The target is an anti-sigma factor antagonist from an Anaerolineae bacterium: MSDHQIVRTELKRCDLYKLSGRFDSSRSQEVGDALRYSMDLNHYHLVLDMTDVEYISSGFLRVLVGTQKEVKRFNRGDVYLASPSQRIQDVLKLAGLSEMFRTFATPEEAVGAW

The starting design is a 94-residue minibinder: QSRSRVYREKLREYRRMAREGYSVREVFRVARDWFLELYYEDMEEEEEEEEELEEELEEAMGAFFEFLDFFQSMQGVSPEEEQEALEEFLEELQ

The target's site is mostly helical. It offers nonpolar Leu61, Val65, Leu94, Ala95, Leu97 and Met100, polar Ser58 and Gln68, and positively charged Arg62, Lys69, Lys72 and Arg73. From here on, target residues are flagged as such, and all others are the binder's.

Every structure and outcome here is computed, not measured. Each candidate is built from the incumbent, the best design so far, and its changes carry forward only if it wins.

Q: Loop residue Glu46 grazes target Phe74. Does Glu46Gly retain less predicted affinity than the incumbent?

A: No, about the same. Glycine brushes target Arg73 instead, and the glutamate probably contributes little.

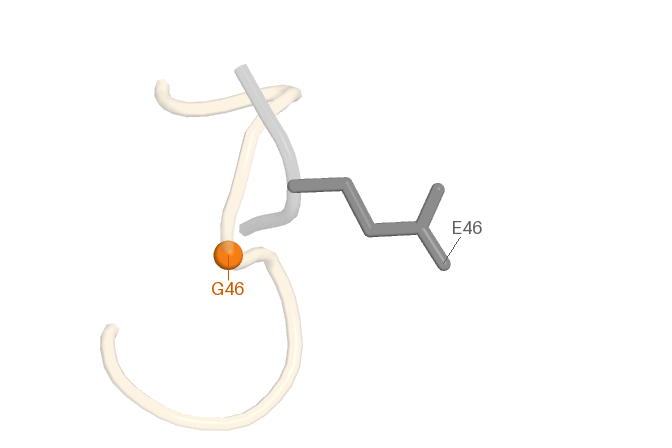
Glu46Gly, with the old side chain gray and the new orange; target residues, blue in close-ups, are too distant to appear here. The close-ups each come from a single predicted structure, whose polar contacts are dashed; the text counts only contacts that most of the models share.

Q: Arg32, in helix 2, lightly touches target Ala95 and Gly96. Is Arg32Glu better, worse or the same?

A: Worse, by prediction. Glutamate keeps both light touches, so the contacts do not explain the cost of reversing the charge.

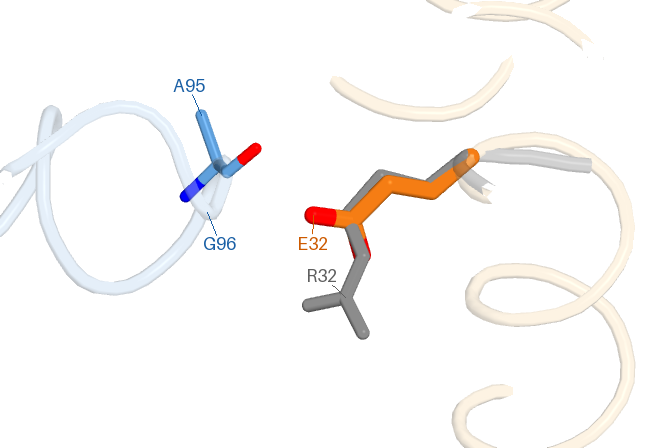
Arg32Glu beside target Ala95 and Gly96.

Q: In helix 2, Phe28 meets target Ala95 and Phe35 meets target Val65; in helix 3, Phe64 covers target Ala95 and Leu97. Do Phe28Val, Phe35Val and Phe64Met together compromise binding?

A: Yes, predicted binding suffers badly, and no reliable complex emerges. Removing three rings probably strips away too much nonpolar surface.

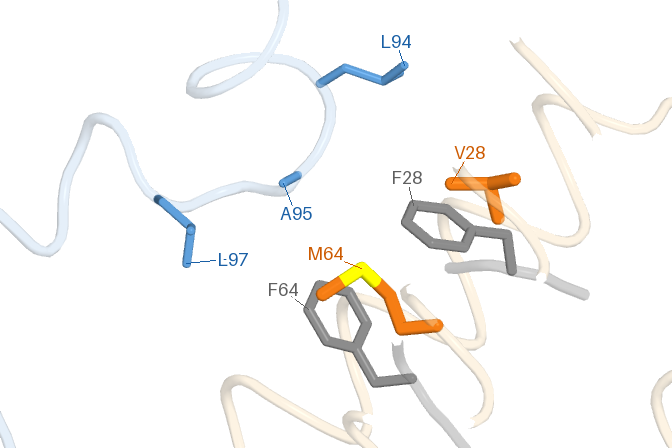
Phe64Met and Phe28Val with target Leu94, Ala95 and Leu97.

Q: Tyr39, in helix 2, lies against target Val65, Lys69 and Met100, and hydrogen-bonds to target Gln68 and the target's Lys69 backbone. What happens to affinity with Tyr39Phe?

A: Predicted affinity falls. The ring keeps its neighbours but loses both hydrogen bonds, suggesting that the hydroxyl helps, at least in this setting.

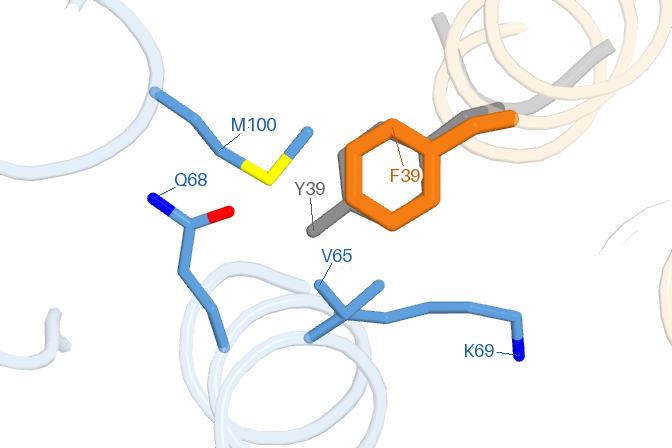
Tyr39Phe among target Val65, Gln68, Lys69 and Met100.

Q: Loop residue Glu49 forms a salt bridge with target Arg73. Glu49Asp and the incumbent bind about equally: true or false?

A: True, as modelled. The shorter aspartate loses the bridge, which therefore seems dispensable.

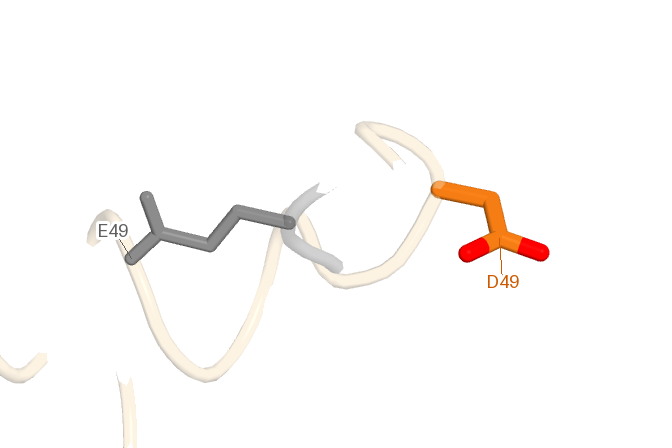
Glu49Asp, with the old binder overlaid on the new pose.

Q: In helix 3, Phe65 rests against target Ser58, Leu61, Arg62 and Val65, and Asp69 hydrogen-bonds to target Ser58; Glu46 grazes target Phe74. How do Glu46Arg, Phe65Gln and Asp69Pro affect the favourability of binding?

A: It goes down sharply in the prediction. Gln65 hydrogen-bonds to target Ser58 and Arg62 but abandons both nonpolar partners, Pro69 loses the aspartate's hydrogen bond, and Arg46 holds nothing. Losing the ring and putting proline in a helix may both hurt.

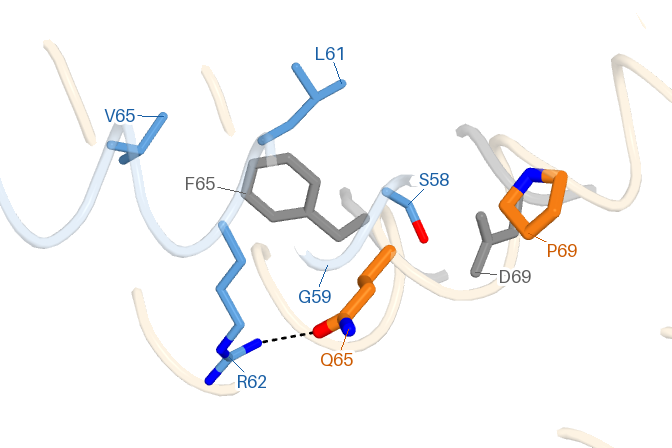
Phe65Gln and Asp69Pro with target Ser58, Leu61, Arg62 and Val65.

Q: Met43, in helix 2, touches target Lys69 and Lys72, Phe35 meets target Val65, and Asp69 bonds to target Ser58. Does a candidate with Phe35Leu, Met43Tyr and Asp69Glu retain less affinity?

A: No, computed affinity is about the same. Leu35 disengages, Tyr43 keeps only target Lys69, and Glu69 loses the hydrogen bond. New contacts, including a bridge from Glu50 to target Arg73, may compensate.

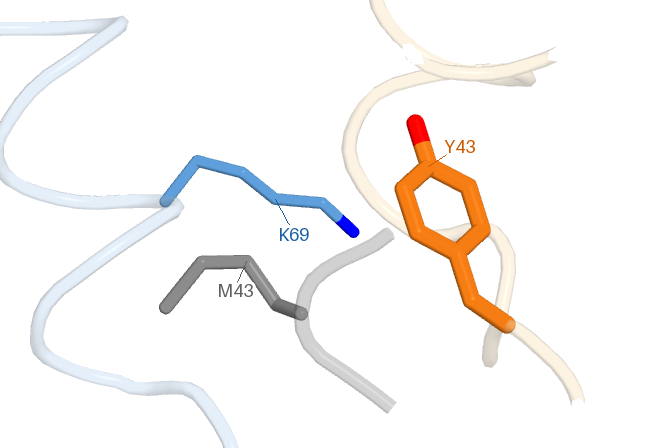
Met43Tyr beside target Lys69, with the old binder overlaid on the new pose.

Q: Leu68, in helix 3, touches target Ser58 and Ala95. Is Leu68Val better, worse or the same?

A: Worse, as modelled. Valine keeps target Ser58 but loses target Ala95, probably because it is too short.

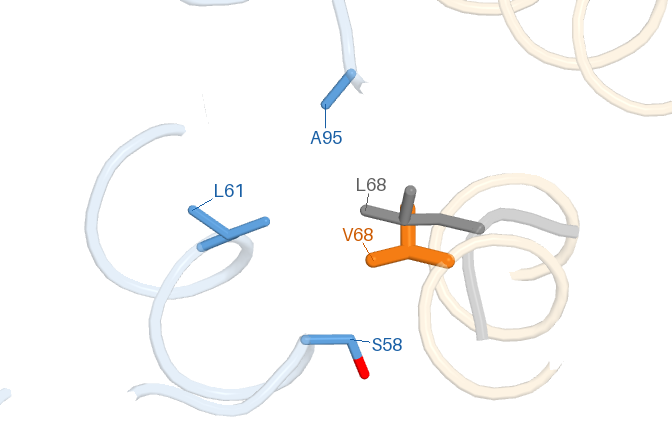
Leu68Val with target Ser58, Leu61 and Ala95.

Q: In the loops, Glu47 grazes target Arg73 and Gln75 has no lasting partner; Phe65 spans target Ser58, Leu61, Arg62 and Val65. Do Glu47Asn, Phe65Tyr and Gln75Glu compromise binding?

A: Yes, predicted binding is far weaker. Neither loop residue engages, Tyr65 loses target Val65, and Leu68 loses target Ala95. The hydroxyl may suit this nonpolar patch poorly, though its effect is not isolated.

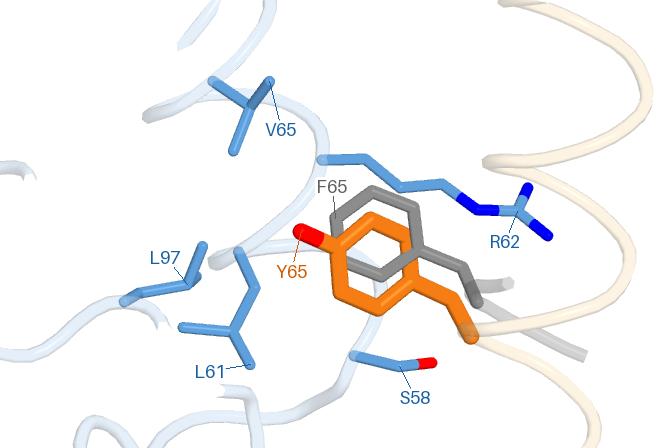
Phe65Tyr with target Ser58, Leu61, Arg62, Val65 and Leu97.

Q: Tyr39 hydrogen-bonds to target Gln68 and Lys69, Glu49 pairs with target Arg73, and Gln75 is free. What happens with Tyr39Phe, Glu49Asn and Gln75Ser?

A: Predicted affinity holds roughly steady. Those polar links vanish and Ser75 stays free, but Phe28 and Arg32 gain contacts with target Leu94, perhaps offsetting the cost of Tyr39Phe.

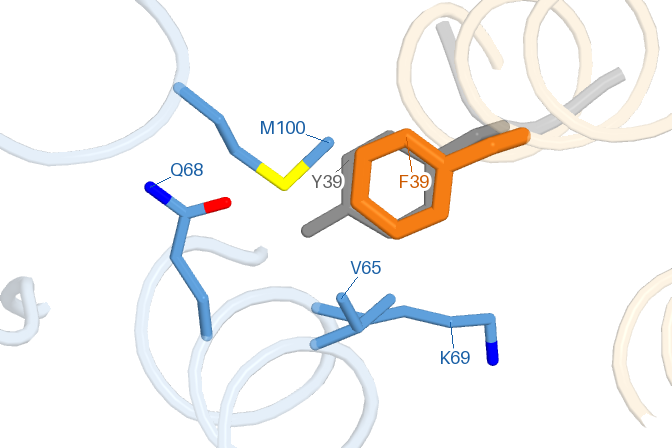
Tyr39Phe with target Val65, Gln68, Lys69 and Met100.

Q: Gln72, in helix 3, touches target Leu94, Glu46 grazes target Phe74, and Phe65 covers the patch around target Leu61. Glu46Thr, Phe65Lys and Gln72Leu leave binding about equal: true or false?

A: False; predicted binding is far worse, with no dependable placement. One plausible cause is lysine's positive charge facing nonpolar surface beside target Arg62.

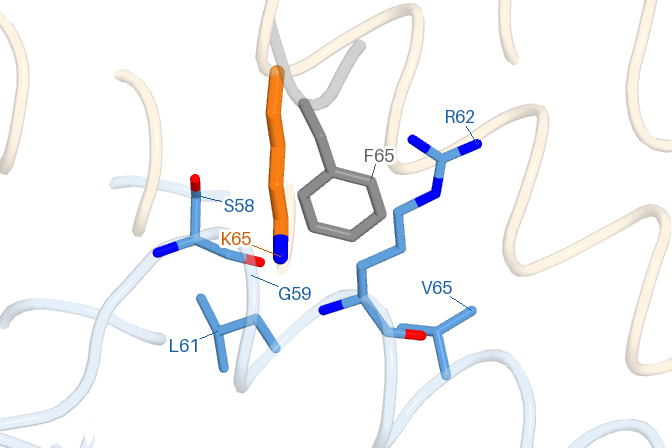
Phe65Lys overlaid on the earlier pose, near target Ser58, Leu61, Arg62 and Val65.

Q: Phe65 contacts target Ser58, Leu61, Arg62 and Val65. How does Phe65Thr alone affect the favourability of binding?

A: It goes down, by prediction. Threonine reaches only target Ser58, suggesting that the ring's breadth matters.

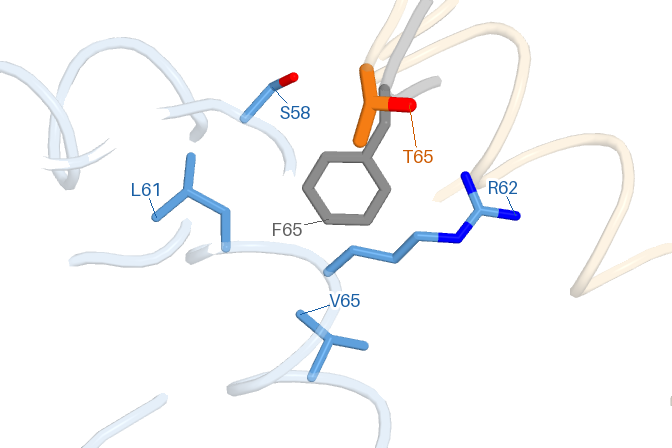
Phe65Thr with target Ser58, Leu61, Arg62 and Val65.

Q: Met61, in helix 3, skims target Arg62 and Val65. Does Met61Leu retain less affinity?

A: Yes, it is predicted to retain less. Leucine settles against target Arg62 while Phe65 loses target Val65, so the branched side chain may disturb its neighbour.

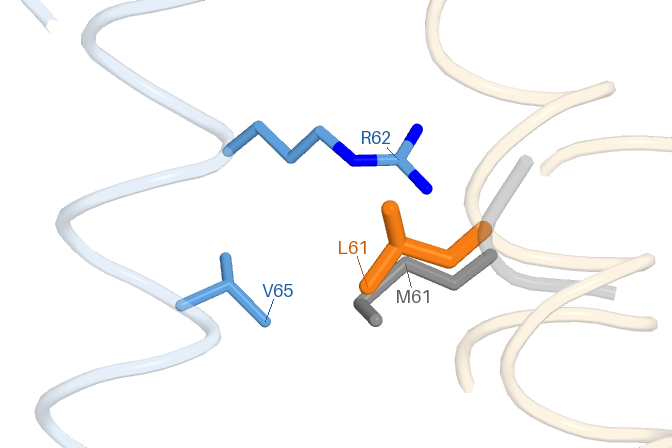
Met61Leu beside target Arg62 and Val65.

Q: Phe35, Tyr39 and Phe65 all meet target Val65. Is a candidate with Phe35Leu, Tyr39Phe and Phe65Trp better, worse or the same?

A: Far worse, as computed, with no trustworthy pose. Tryptophan may be too bulky, compounding the loss of the Tyr39 hydroxyl.

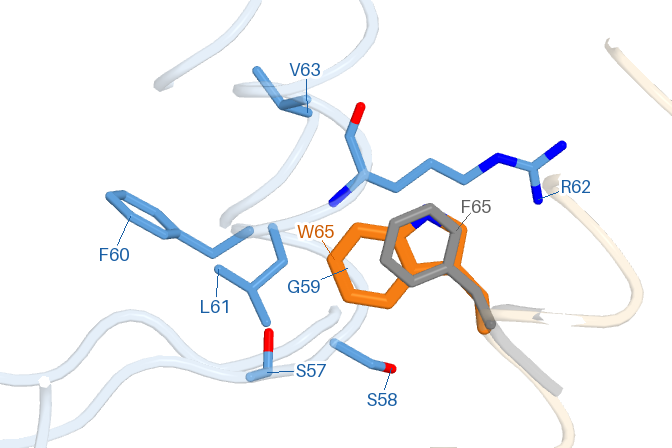
Phe65Trp overlaid on the earlier pose, near target Ser58, Leu61 and Arg62.

Q: Glu49 pairs with target Arg73, Phe64 covers target Ala95 and Leu97, and Phe65 lies over target Leu61 and Val65. Do Glu49Gly, Phe64Lys and Phe65Tyr compromise binding?

A: Yes, severely in the prediction, and the binder cannot be placed reliably. Burying lysine against nonpolar surface is a likely contributor.

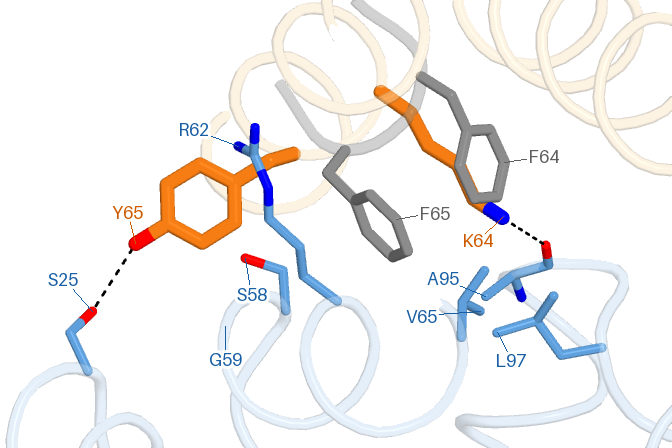
Phe65Tyr and Phe64Lys with target Arg62, Val65, Ala95 and Leu97.

Q: In helix 3, Ala63 and Glu66 have no lasting partners, while Leu68 touches target Ser58 and Ala95. What happens with Ala63Leu, Glu66Asp and Leu68Phe?

A: Predicted affinity rises, and this candidate becomes the incumbent. Phe68 spreads over target Leu61, Leu94 and Ala95, Asp66 forms a salt bridge with target Arg62, and Leu63 stays off the target. Fuller nonpolar coverage and the charge pair may both help; neither is tested alone.

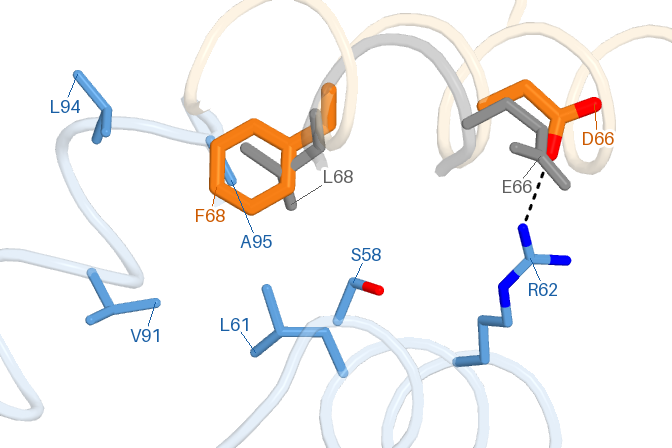
Leu68Phe and Glu66Asp with target Leu61, Arg62, Leu94 and Ala95.

Q: Phe35 meets target Val65, Asp42 in helix 2 now only grazes target Lys69, and Glu58 in helix 3 is free. Phe35Tyr, Asp42Gln and Glu58Gln leave binding about equal: true or false?

A: False; modelled binding is worse. Gln42 leans on target Lys69, but Tyr39 and Leu57 lose their packing there. Gln58 stays free, and Tyr35 only skims target Val65, Ala95 and Leu97, perhaps because its hydroxyl suits them poorly.

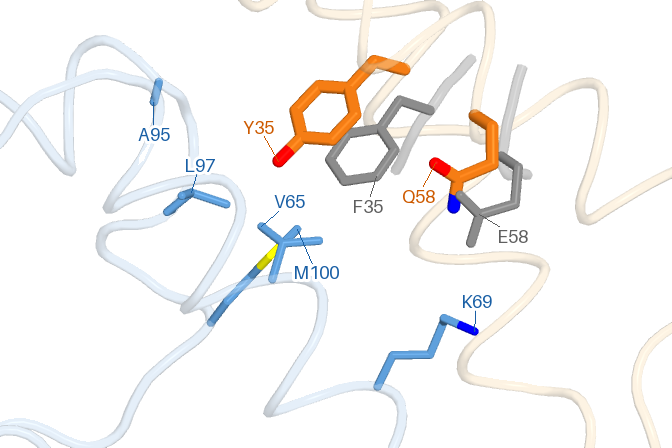
Phe35Tyr and Glu58Gln with target Val65, Lys69, Ala95 and Leu97.

Q: Asp42 grazes target Lys69. How does Asp42Leu affect the favourability of binding?

A: It goes up in the prediction, giving a new incumbent. Leu42 lies along target Lys69 and Arg73, and that lysine also gains packing from Met43 and a salt bridge from Glu58. Leucine probably covers the hydrocarbon stems of these long side chains, leaving their charged tips available.

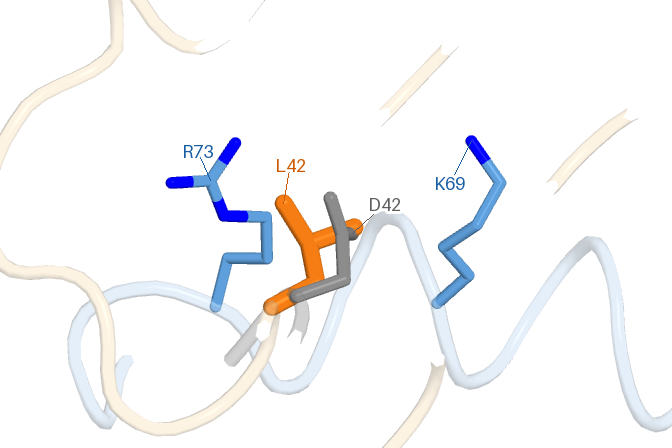
Asp42Leu beside target Lys69 and Arg73.

Q: Arg32 now rests on target Gly96 and Leu42 on target Lys69 and Arg73, while loop residue Glu45 skims target Arg73 and Phe74. Does a candidate with Arg32Ala, Leu42Glu and Glu45Gln retain less affinity?

A: Yes, far less, by prediction. Ala32 only brushes target Ala95, and Gln45 disengages. Glu42 pairs with target Lys69, but the bridges from Glu58 to that lysine and from Glu54 to target Arg73 disappear. One new charge pair apparently cannot repay these combined losses.

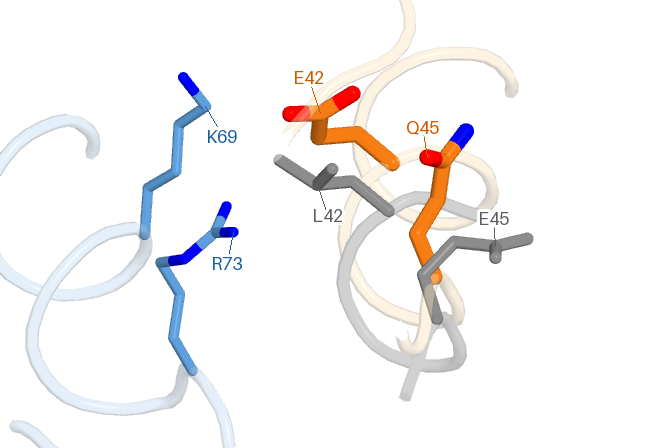
Leu42Glu and Glu45Gln with target Lys69 and Arg73.

The overall best design carries Asp42Leu, Ala63Leu, Glu66Asp and Leu68Phe, and is predicted to bind far better than the start: QSRSRVYREKLREYRRMAREGYSVREVFRVARDWFLELYYELMEEEEEEEEELEEELEEAMGLFFDFFDFFQSMQGVSPEEEQEALEEFLEELQ

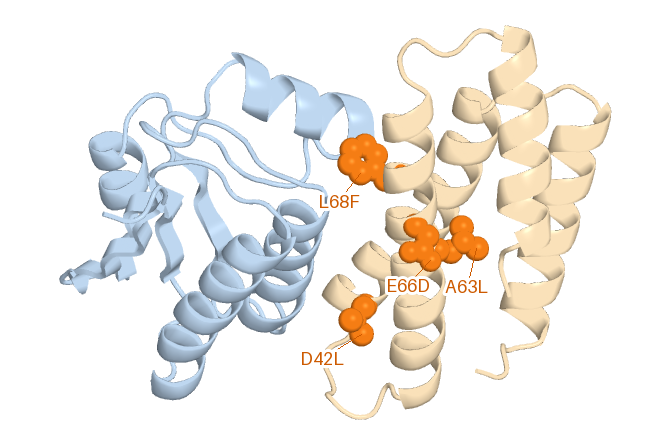
The final complex, with the target pale blue, the binder pale orange and the changed side chains as orange spheres.

The predictions favor a broad aromatic face: Phe28, Phe35, Phe64, Phe65, Phe68 and Phe71 over the target's nonpolar Leu61, Val65, Leu94, Ala95, Leu97 and Met100. Every candidate replacing Phe65 fares worse, though only threonine is tried alone, and position 68 appears to want a large nonpolar side chain.

Around that face, they favor keeping Arg32 and Met61, Tyr39 for its hydrogen bonds, and leucine at 42 against target Lys69 and Arg73. Helix 3 supplies the acids: Glu54 for target Arg73, Glu58 for target Lys69 and Asp66 for target Arg62. Loop positions 46 and 49 look tolerant. The predictions argue against shrinking the central nonpolar residues, putting charges or hydroxyls on the phenylalanine face and, less certainly, placing proline in helix 3.